The target was a bacterial flavin reductase like domain-containing protein: MTGYHSYEPAAGHRLAHDPLNAIIAPRPIGWISTVSDDGVRNLAPYSFFNLFNYSPPIIGFASIGWKDTVANAKSTGEFVWNLATEAIGEQMNQTSAALPADVDEFDHAGLTAVDSDLVRPSRVAQSPVNFECLVTEAFQLRSAAGESVDTWMVLGEVVKVHISTALLGDDLTYDTARPRPLLRAGGKGDYFIPSDEHHLYMERPQPMTR

The starting design was a 74-residue minibinder: GIAELEARIRELTAEIAGVVVELRKNRRELLRSAGNDQRREELRAEIKALLKIDKALREEYVAVRKELKRARAQ

Predicted structure:
């Protein structure tokens, strides 16, 4: 047998560890702030996160298990995304801790909350990029057999963007690597940071003409 | 007293619900107003004002609930 280790997930992977999070990597981090109907703030990171539409801009995150972030986002229709960078990586990691419901993650992690312009959830002041979002869809995932999965997807339209001017060049361009964003990899605590040393430019092919 | 605190909570709940309805209306209109710069600026100002009111109402709501909890524990 040449070339491949093949398996059906339902039958097990026959490897030392499930490789899917290491294969689908590195992933941007969804560092999400929300607020409850009662005004309780929440801030937590999600490693299942991405941009899913350009115009209008729609981002999304998935929560394994029903957590305060999903409950708040679904109930209020609002959330804020905050860029997690190397400089605040330890603080971001502290917001992933399992805390009592009455503990404020901003205070616990030593982070400063700044009011948003269009939504109730606060922005992380120490984060150089924030998106204020209105929820467009929130739903539980289903298997191919149609059974409910203990994972909830939240999609939101970006209605306000904040970018630190320190991240913009003189030509007003945003460089992906400049803020040193944390990207989630496999393992229990593995991350990558993009570097210009590993940048690759690949021009999109011209359309085929007859 | 307890009865007064309970009445104030009911009033604040109703006021907060009203602000939430107005926020949703203004946000929906903002999303529909692409290309109308004057209307978008008006809606942003209205949303900002509503968020300030909402913040003040929620702060009072939390304070009154704490006072009610203390009063009921005595």
């Amino acid at each position: 047998m040449t070339g491949y280790h093949s398996y059906e997930p339902a039958a097990g992977h026959r490897l030392a560890h499930d490789p899917l999070n290491a294969i689908i990597a590195p992933r941007p981090i969804g560092w999400i702030s929300t607020v409850s109907d009662d005004g309780v703030r929440n801030l937590a990171p999600y490693s299942f996160f991405n941009l899913f539409n350009y115009s209008p801009p729609i981002i999304g995150f998935a929560s394994i298990g029903w957590k305060d972030t999903v409950a708040n986002a679904k109930s209020t229709g609002e959330f804020v995304w905050n860029l997690a960078t190397e400089a605040i990586g330890e603080q971001m990691n502290q917001t992933s801790a399992a805390l009592p419901a009455d503990v404020d993650e901003f205070d616990h992690a030593g982070l400063t909350a700044v009011d948003s312009d269009l939504v109730r959830p606060s922005r992380v002041a120490q984060s150089p990029v924030n998106f204020e979002c209105l929820v467009t869809e929130a739903f539980q995932l289903r298997s191919a057999a149609g059974e409910s999965v203990d994972t909830w997807m939240v999609l939101g339209e970006v209605v306000k963007v904040h970018i630190s001017t320190a991240l913009l060049g003189d030509d007003l361009t945003y460089d992906t690597a400049r803020p040193r964003p944390l990207l989630r990899a496999g393992g229990k605590g593995d991350y990558f940071i993009p570097s210009d040393e590993h940048h690759l430019y690949m021009e999109r092919p011209q359309p085929m003409t007859r | 007293g307890i009865a007064e605190l309970e009445a104030r909570i009911r009033e604040l709940t109703a006021e907060i619900a009203g602000v939430v309805v107005e926020l949703r209306k203004n946000r929906r209109e903002l999303l529909r107003s692409a290309g109308n710069d004057q209307r978008r600026e008006e809606l942003r100002a209205e949303i900002k004002a509503l968020l300030k009111i909402d913040k003040a109402l929620r702060e009072e709501y939390v304070a009154v609930r704490k006072e009610l909890k203390r009063a009921r524990a005595q």

The site centred on a target loop running from Asp115 through Leu118 and Val119 to Arg120. Around it lay the target's strand residues Glu78, Leu134, Val159 and Lys160, helical Thr76, and an acidic loop carrying Asp37 and Asp38. From binder helix 1, Arg27 reached target Glu78, Leu118 and Leu134, while Ile47, Leu51, Asp54 and Lys55 on binder helix 2 lined the central loop.

All structures and effects on binding were computed, not measured. Replacements were made in the working design, the best at the time, and residues below are the binder's unless assigned to the target.

## Round 1: positions 23, 44 and 51

The p.Leu23Ile/p.Arg44Lys/p.Leu51Phe change was predicted to hurt binding. Of the original residues, only Leu51 had been firmly engaged, against target Leu118, Val119 and Arg120. Phenylalanine may have crowded that spot, but the variant could not be placed reliably.

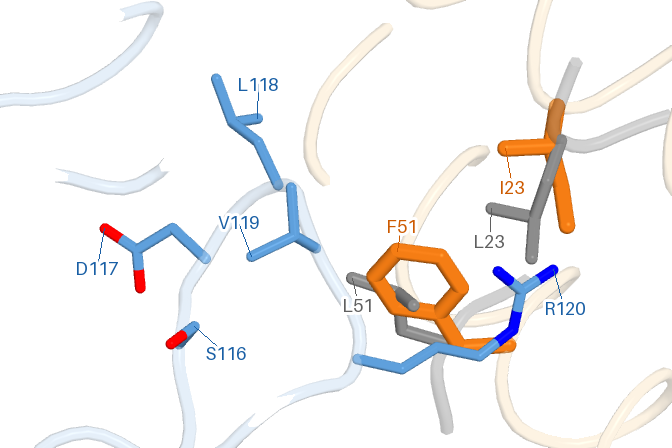
Replacements p.Leu23Ile/p.Leu51Phe near target Ser116 to Arg120, with old side chains gray, new ones orange and target residues blue. Throughout, dashed lines are the polar contacts of just the one model drawn; the text goes by what most predictions agree on, which may be fewer bonds.

## Round 2: position 51

Predicted binding after p.Leu51Trp was much weaker. No dependable pose emerged, but tryptophan was plausibly too bulky for leucine's place against the target loop.

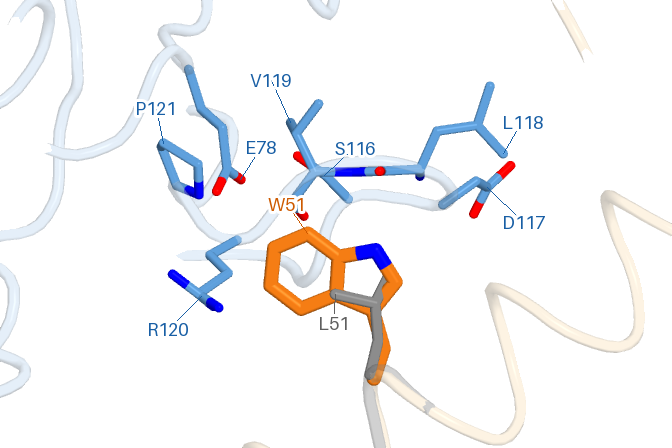
The p.Leu51Trp variant laid onto the earlier pose, beside target Leu118, Val119 and Arg120.

## Round 3: positions 27, 51 and 55

For p.Arg27Leu/p.Leu51Tyr/p.Lys55Arg, the computed effect on binding was strongly unfavorable. Leucine could not reproduce Arg27's salt bridge to target Glu78, and position 51 again carried a ring. Arg55 preserved the charge that had paired with target Asp115. The pose was uncertain, and the three effects could not be separated.

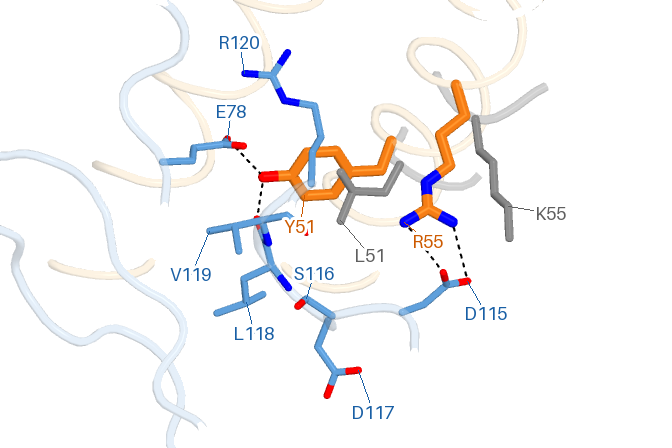
Replacements p.Leu51Tyr/p.Lys55Arg along target Asp115 to Arg120.

## Round 4: position 27

Comparing p.Arg27Phe with the working design gave the latter a large predicted advantage. The variant had no trustworthy pose. Phenylalanine could supply neither the salt bridge to target Glu78 nor the hydrogen bond to the target's Leu118 backbone, which probably explained the loss.

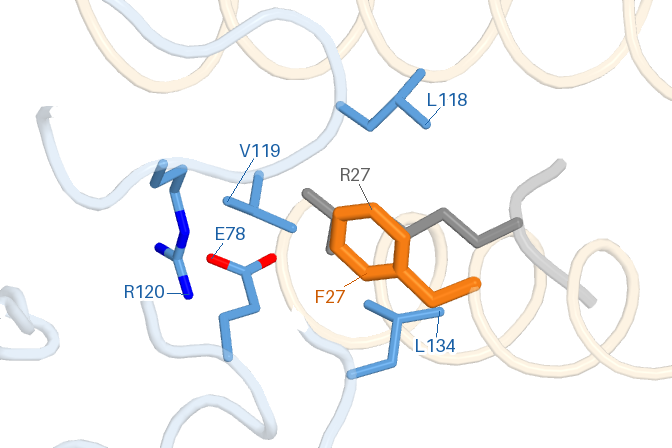
Replacement p.Arg27Phe near target Glu78, Leu118 and Leu134.

## Round 5: positions 20 and 61

In the p.Val20Gln/p.Tyr61Arg variant, modelled recognition of the target was far better, and it became the working design. Like their predecessors, both residues made only glancing contact, Gln20 with target Glu78 and Arg61 with target Asp37 and Asp38. Elsewhere, Val62 and Arg65 engaged target Asp38, and Leu31 met target Val159. Added positive charge may have drawn helix 2 toward the acidic loop.

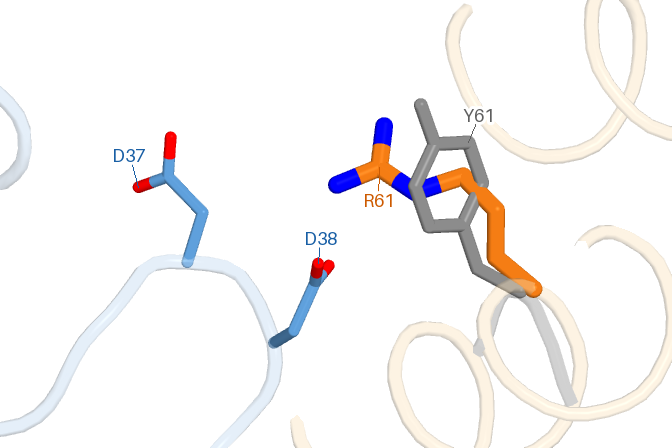
Replacement p.Tyr61Arg beside target Asp37 and Asp38, with the old binder laid onto the new pose.

## Round 6: position 44

The p.Arg44Glu change helped predicted binding and was kept. Arg44, on helix 2, had lacked a steady partner. Glutamate paired with target Lys160 and rested on target Leu118, while Lys48 gained a salt bridge to target Asp117. These gains apparently outweighed Glu44's closeness to that same negative aspartate.

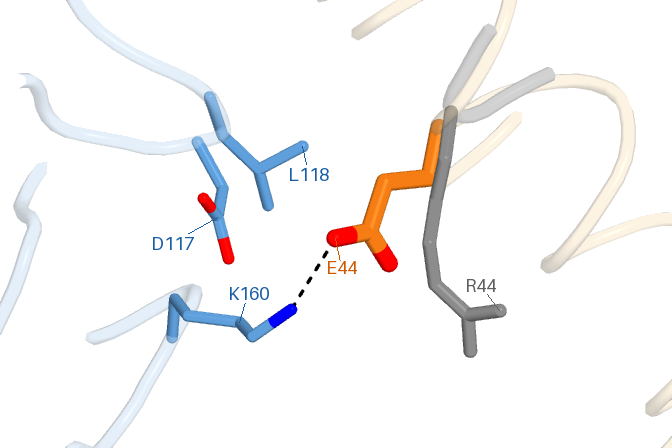
Replacement p.Arg44Glu among target Asp117, Leu118 and Lys160.

## Round 7: positions 27, 47 and 55

Binding after p.Arg27Ile/p.Ile47Val/p.Lys55Arg was predicted to be weaker. Val47 and Arg55 preserved the earlier contacts, but Ile27 only grazed target Leu118 and Leu134. Losing Arg27's polar bonds was the likeliest cost, even though Arg24 took up a salt bridge to target Glu78.

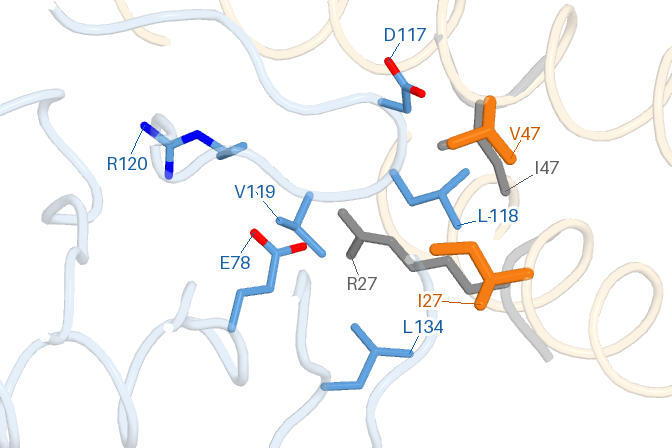
Replacements p.Arg27Ile/p.Ile47Val around target Glu78, Leu118 and Leu134.

## Round 8: positions 23, 27 and 65

For p.Leu23Arg/p.Arg27Ile/p.Arg65Lys, the computed effect was strongly favorable, and all three were carried forward. Where Leu23 had been idle, Arg23 took over Arg27's bonds to target Glu78 and the target's Leu118 backbone, from one helical turn away. Ile27 lay against target Leu118, Arg24 engaged target Thr76 and Glu78, and Lys65 kept the bridge to target Asp38. The contrast with round 7 suggested that isoleucine suited position 27 once another residue supplied both polar bonds.

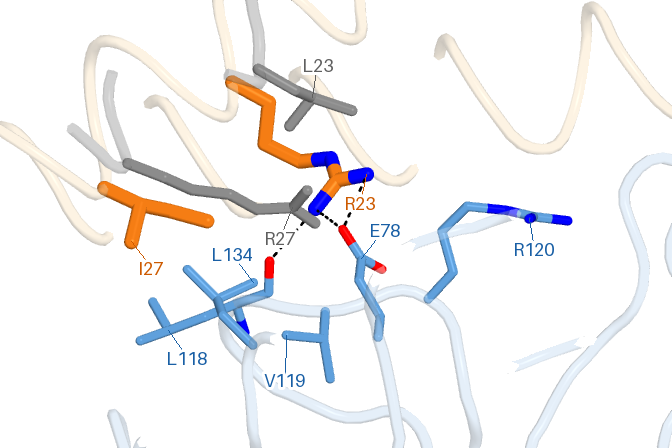
Replacements p.Leu23Arg/p.Arg27Ile beside target Glu78 and Leu118.

## Round 9: positions 23 and 27

Against p.Arg23Glu/p.Ile27Phe, the working design held a wide predicted lead. No reliable pose was found. Glutamate would be expected to repel target Glu78, Arg23's former partner, and phenylalanine may have fitted poorly against target Leu118.

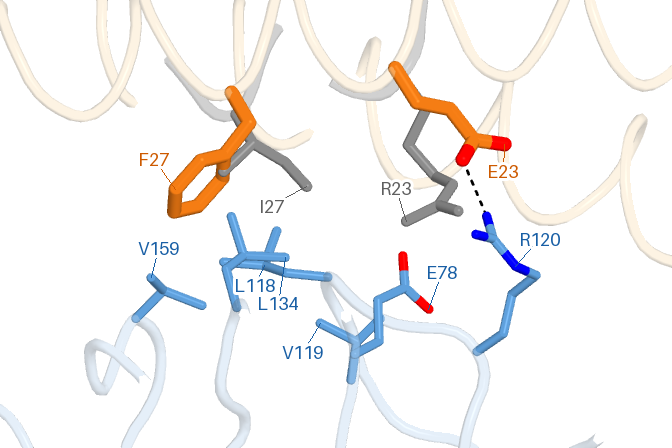
Replacements p.Arg23Glu/p.Ile27Phe near target Glu78, Leu118 and Leu134.

## Round 10: position 24

In the p.Arg24Tyr variant, predicted recognition was essentially intact, and the working design stayed unchanged. Tyrosine gave up the bond to the target's Thr76 backbone but still lay against target Glu78 and Leu134. Its hydrogen bond to that glutamate apparently stood in for the salt bridge.

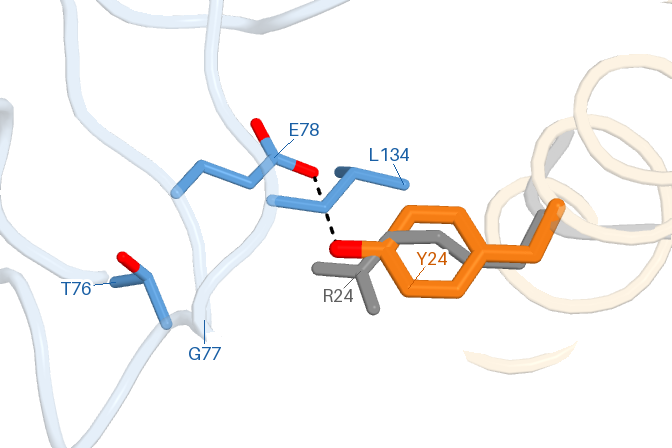
Replacement p.Arg24Tyr with target Thr76, Glu78 and Leu134.

## Round 11: positions 24, 61 and 65

The p.Arg24His/p.Arg61His/p.Lys65Asn change hurt modelled binding. His24 made the same contacts as the tolerated tyrosine, so suspicion fell on positions 61 and 65, which lost their salt bridges to the target's acidic loop. The bridges from Glu44 and Lys48 also disappeared.

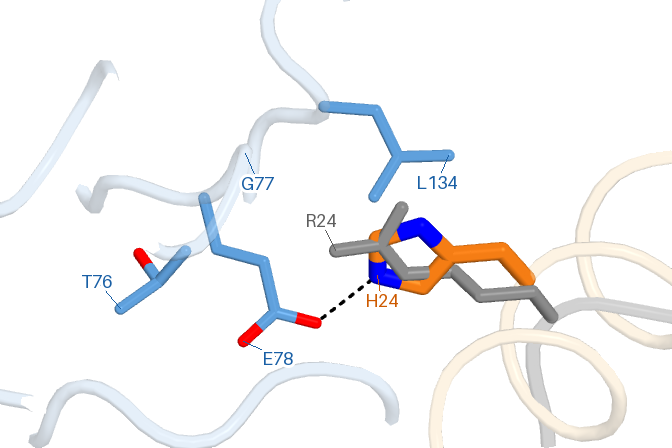
Replacement p.Arg24His with target Thr76, Glu78 and Leu134.

## Round 12: position 20

Computed binding after p.Gln20Val was about the same, and Gln20 was retained. Glutamine had only brushed target Thr76, and valine found no lasting contact. This reversion suggested that Arg61 had supplied most of the gain in round 5.

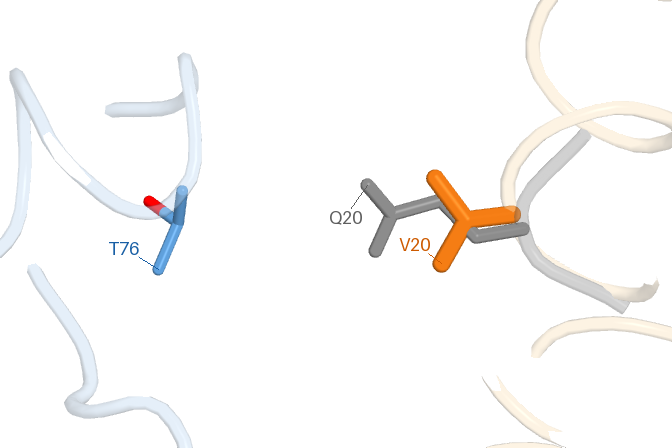
Replacement p.Gln20Val near target Thr76.

## Round 13: positions 30, 47 and 51

For p.Leu30Phe/p.Ile47Val/p.Leu51Gln, the predicted effect was highly unfavorable. Positions 30 and 47 still touched target Leu118. Gln51 exchanged leucine's nonpolar packing for a hydrogen bond to the target's Val119 backbone, probably a poor trade, though it was not tested alone.

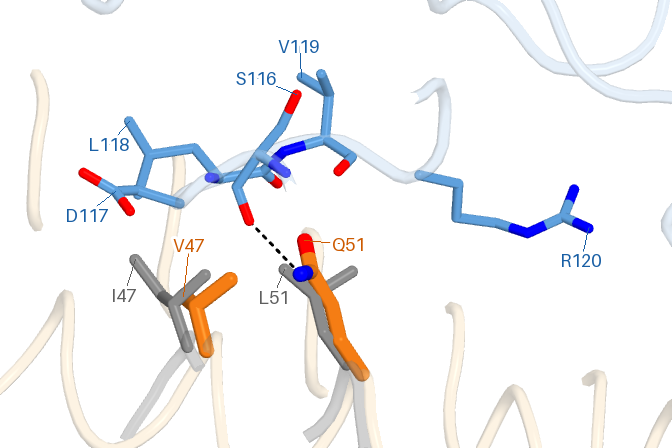
Replacements p.Ile47Val/p.Leu51Gln along target Ser116 to Arg120.

## Round 14: positions 51 and 58

Between p.Leu51Ile/p.Arg58Lys and the working design, the prediction heavily favored the working design. Isoleucine, which branches closer to the backbone, reached target Leu118 but no longer target Val119 or Arg120. Lys58 lacked arginine's salt bridge and backbone hydrogen bond to target Asp37, and Arg61 lost its bridge there too. Either replacement could have been responsible.

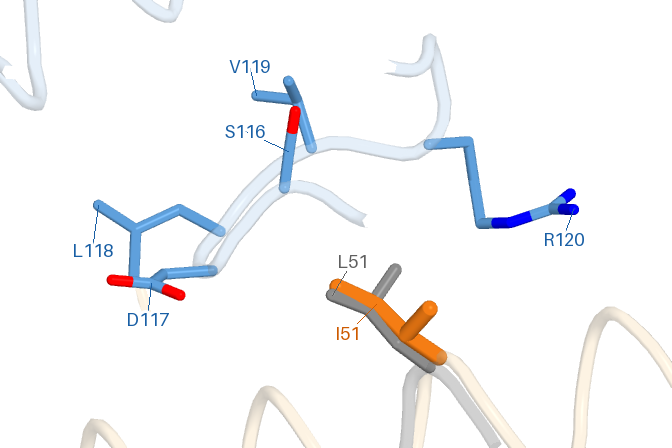
Replacement p.Leu51Ile beside target Leu118, Val119 and Arg120.

## Round 15: position 24

In the p.Arg24Lys variant, modelled recognition was about unchanged, and Arg24 stayed. Lysine preserved the bonds to target Thr76 and Glu78, and the lost contact with target Leu134 seemed dispensable.

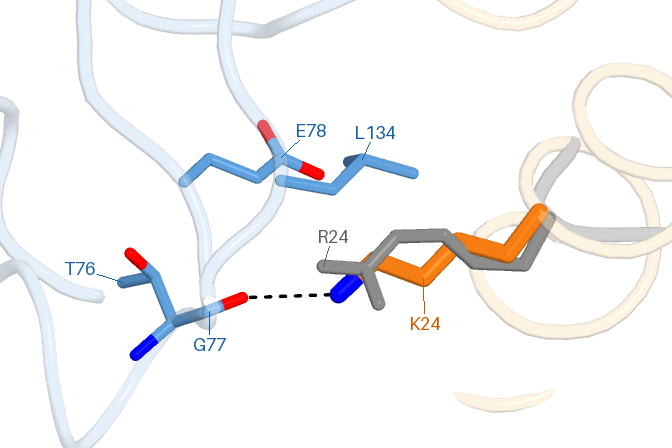
Replacement p.Arg24Lys with target Thr76, Glu78 and Leu134.

## Round 16: positions 10, 26 and 51

The p.Arg10Ala/p.Asn26Leu/p.Leu51Arg change was predicted to impair binding. Positions 10 and 26 had no stable target contact before or after. Arg51 hydrogen-bonded to the target backbone at Ser116 and Val119 but lost contact with target Arg120, perhaps through charge repulsion. Lys48 also let go of target Asp117.

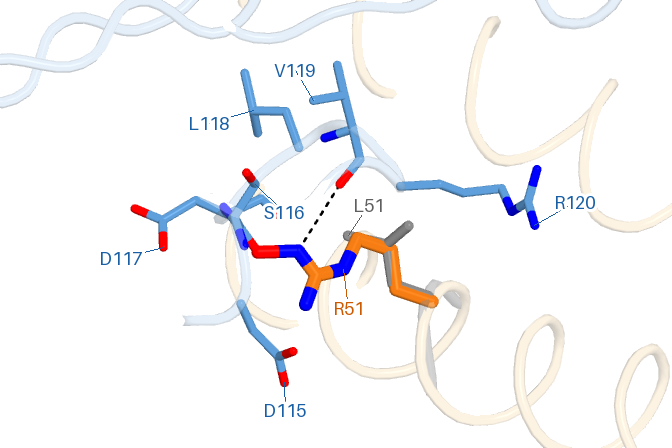
Replacement p.Leu51Arg along target Asp115 to Arg120.

## Round 17: positions 27, 31 and 58

Predicted binding after p.Ile27Met/p.Leu31Phe/p.Arg58Glu was much weaker. Position 27 shifted from target Leu118 to target Leu134, which Phe31 also touched. Glu58 paired with target Arg120 but abandoned target Asp37, while Arg61 and Val62 lost contacts with the same acidic loop. That loosening may have outweighed the new salt bridge.

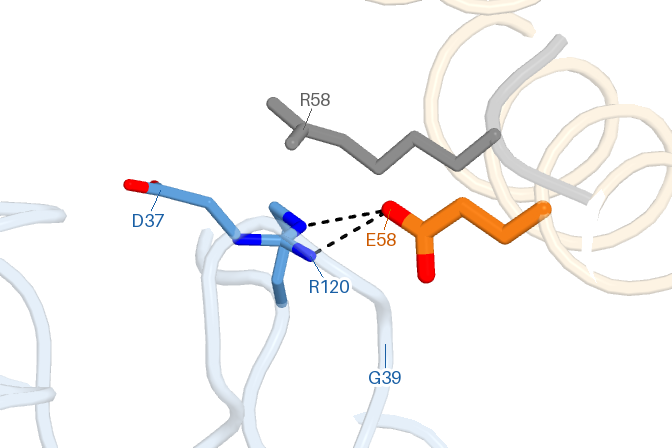
Replacement p.Arg58Glu with target Asp37 and Arg120.

## The resulting design

The best design came from round 8 and was predicted to bind far better than the start. It carried p.Val20Gln/p.Leu23Arg/p.Arg27Ile/p.Arg44Glu/p.Tyr61Arg/p.Arg65Lys.

Its sequence was: GIAELEARIRELTAEIAGVQVERRKNIRELLRSAGNDQRREELEAEIKALLKIDKALREERVAVKKELKRARAQ

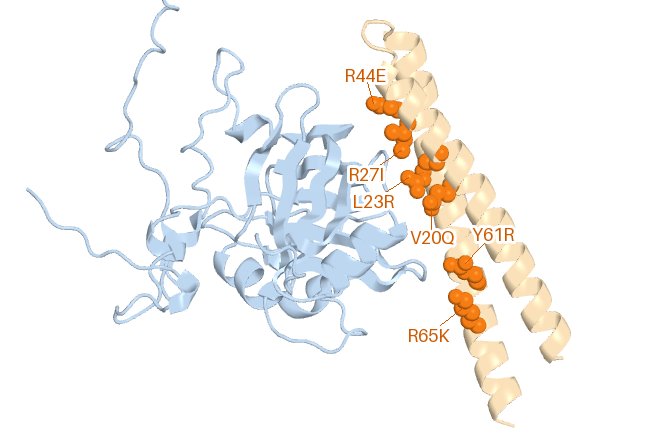
The final complex, with the target pale blue, the binder pale orange and side chains differing from the start as orange spheres.

## What the predictions favored

The predictions favored aliphatic side chains around target Leu118, supplied by Ile27, Leu30, Ile47 and Leu51. Every variant that replaced Leu51 fared worse, although only tryptophan was tested alone. On helix 1, they favored an arginine linking target Glu78 to the target's Leu118 backbone, best placed at position 23 alongside Ile27. Position 24 accepted arginine, lysine or tyrosine, and position 20 glutamine or valine.

Helix 2 did best with complementary charges: Glu44 for target Lys160, Lys48 for target Asp117, and Arg58, Arg61 and Lys65 for target Asp37 and Asp38. The choices to avoid, several inferred from combined replacements, were aromatic rings at 27 or 51, acids at 23 or 58, and loss of positive charge facing the target's acidic loop.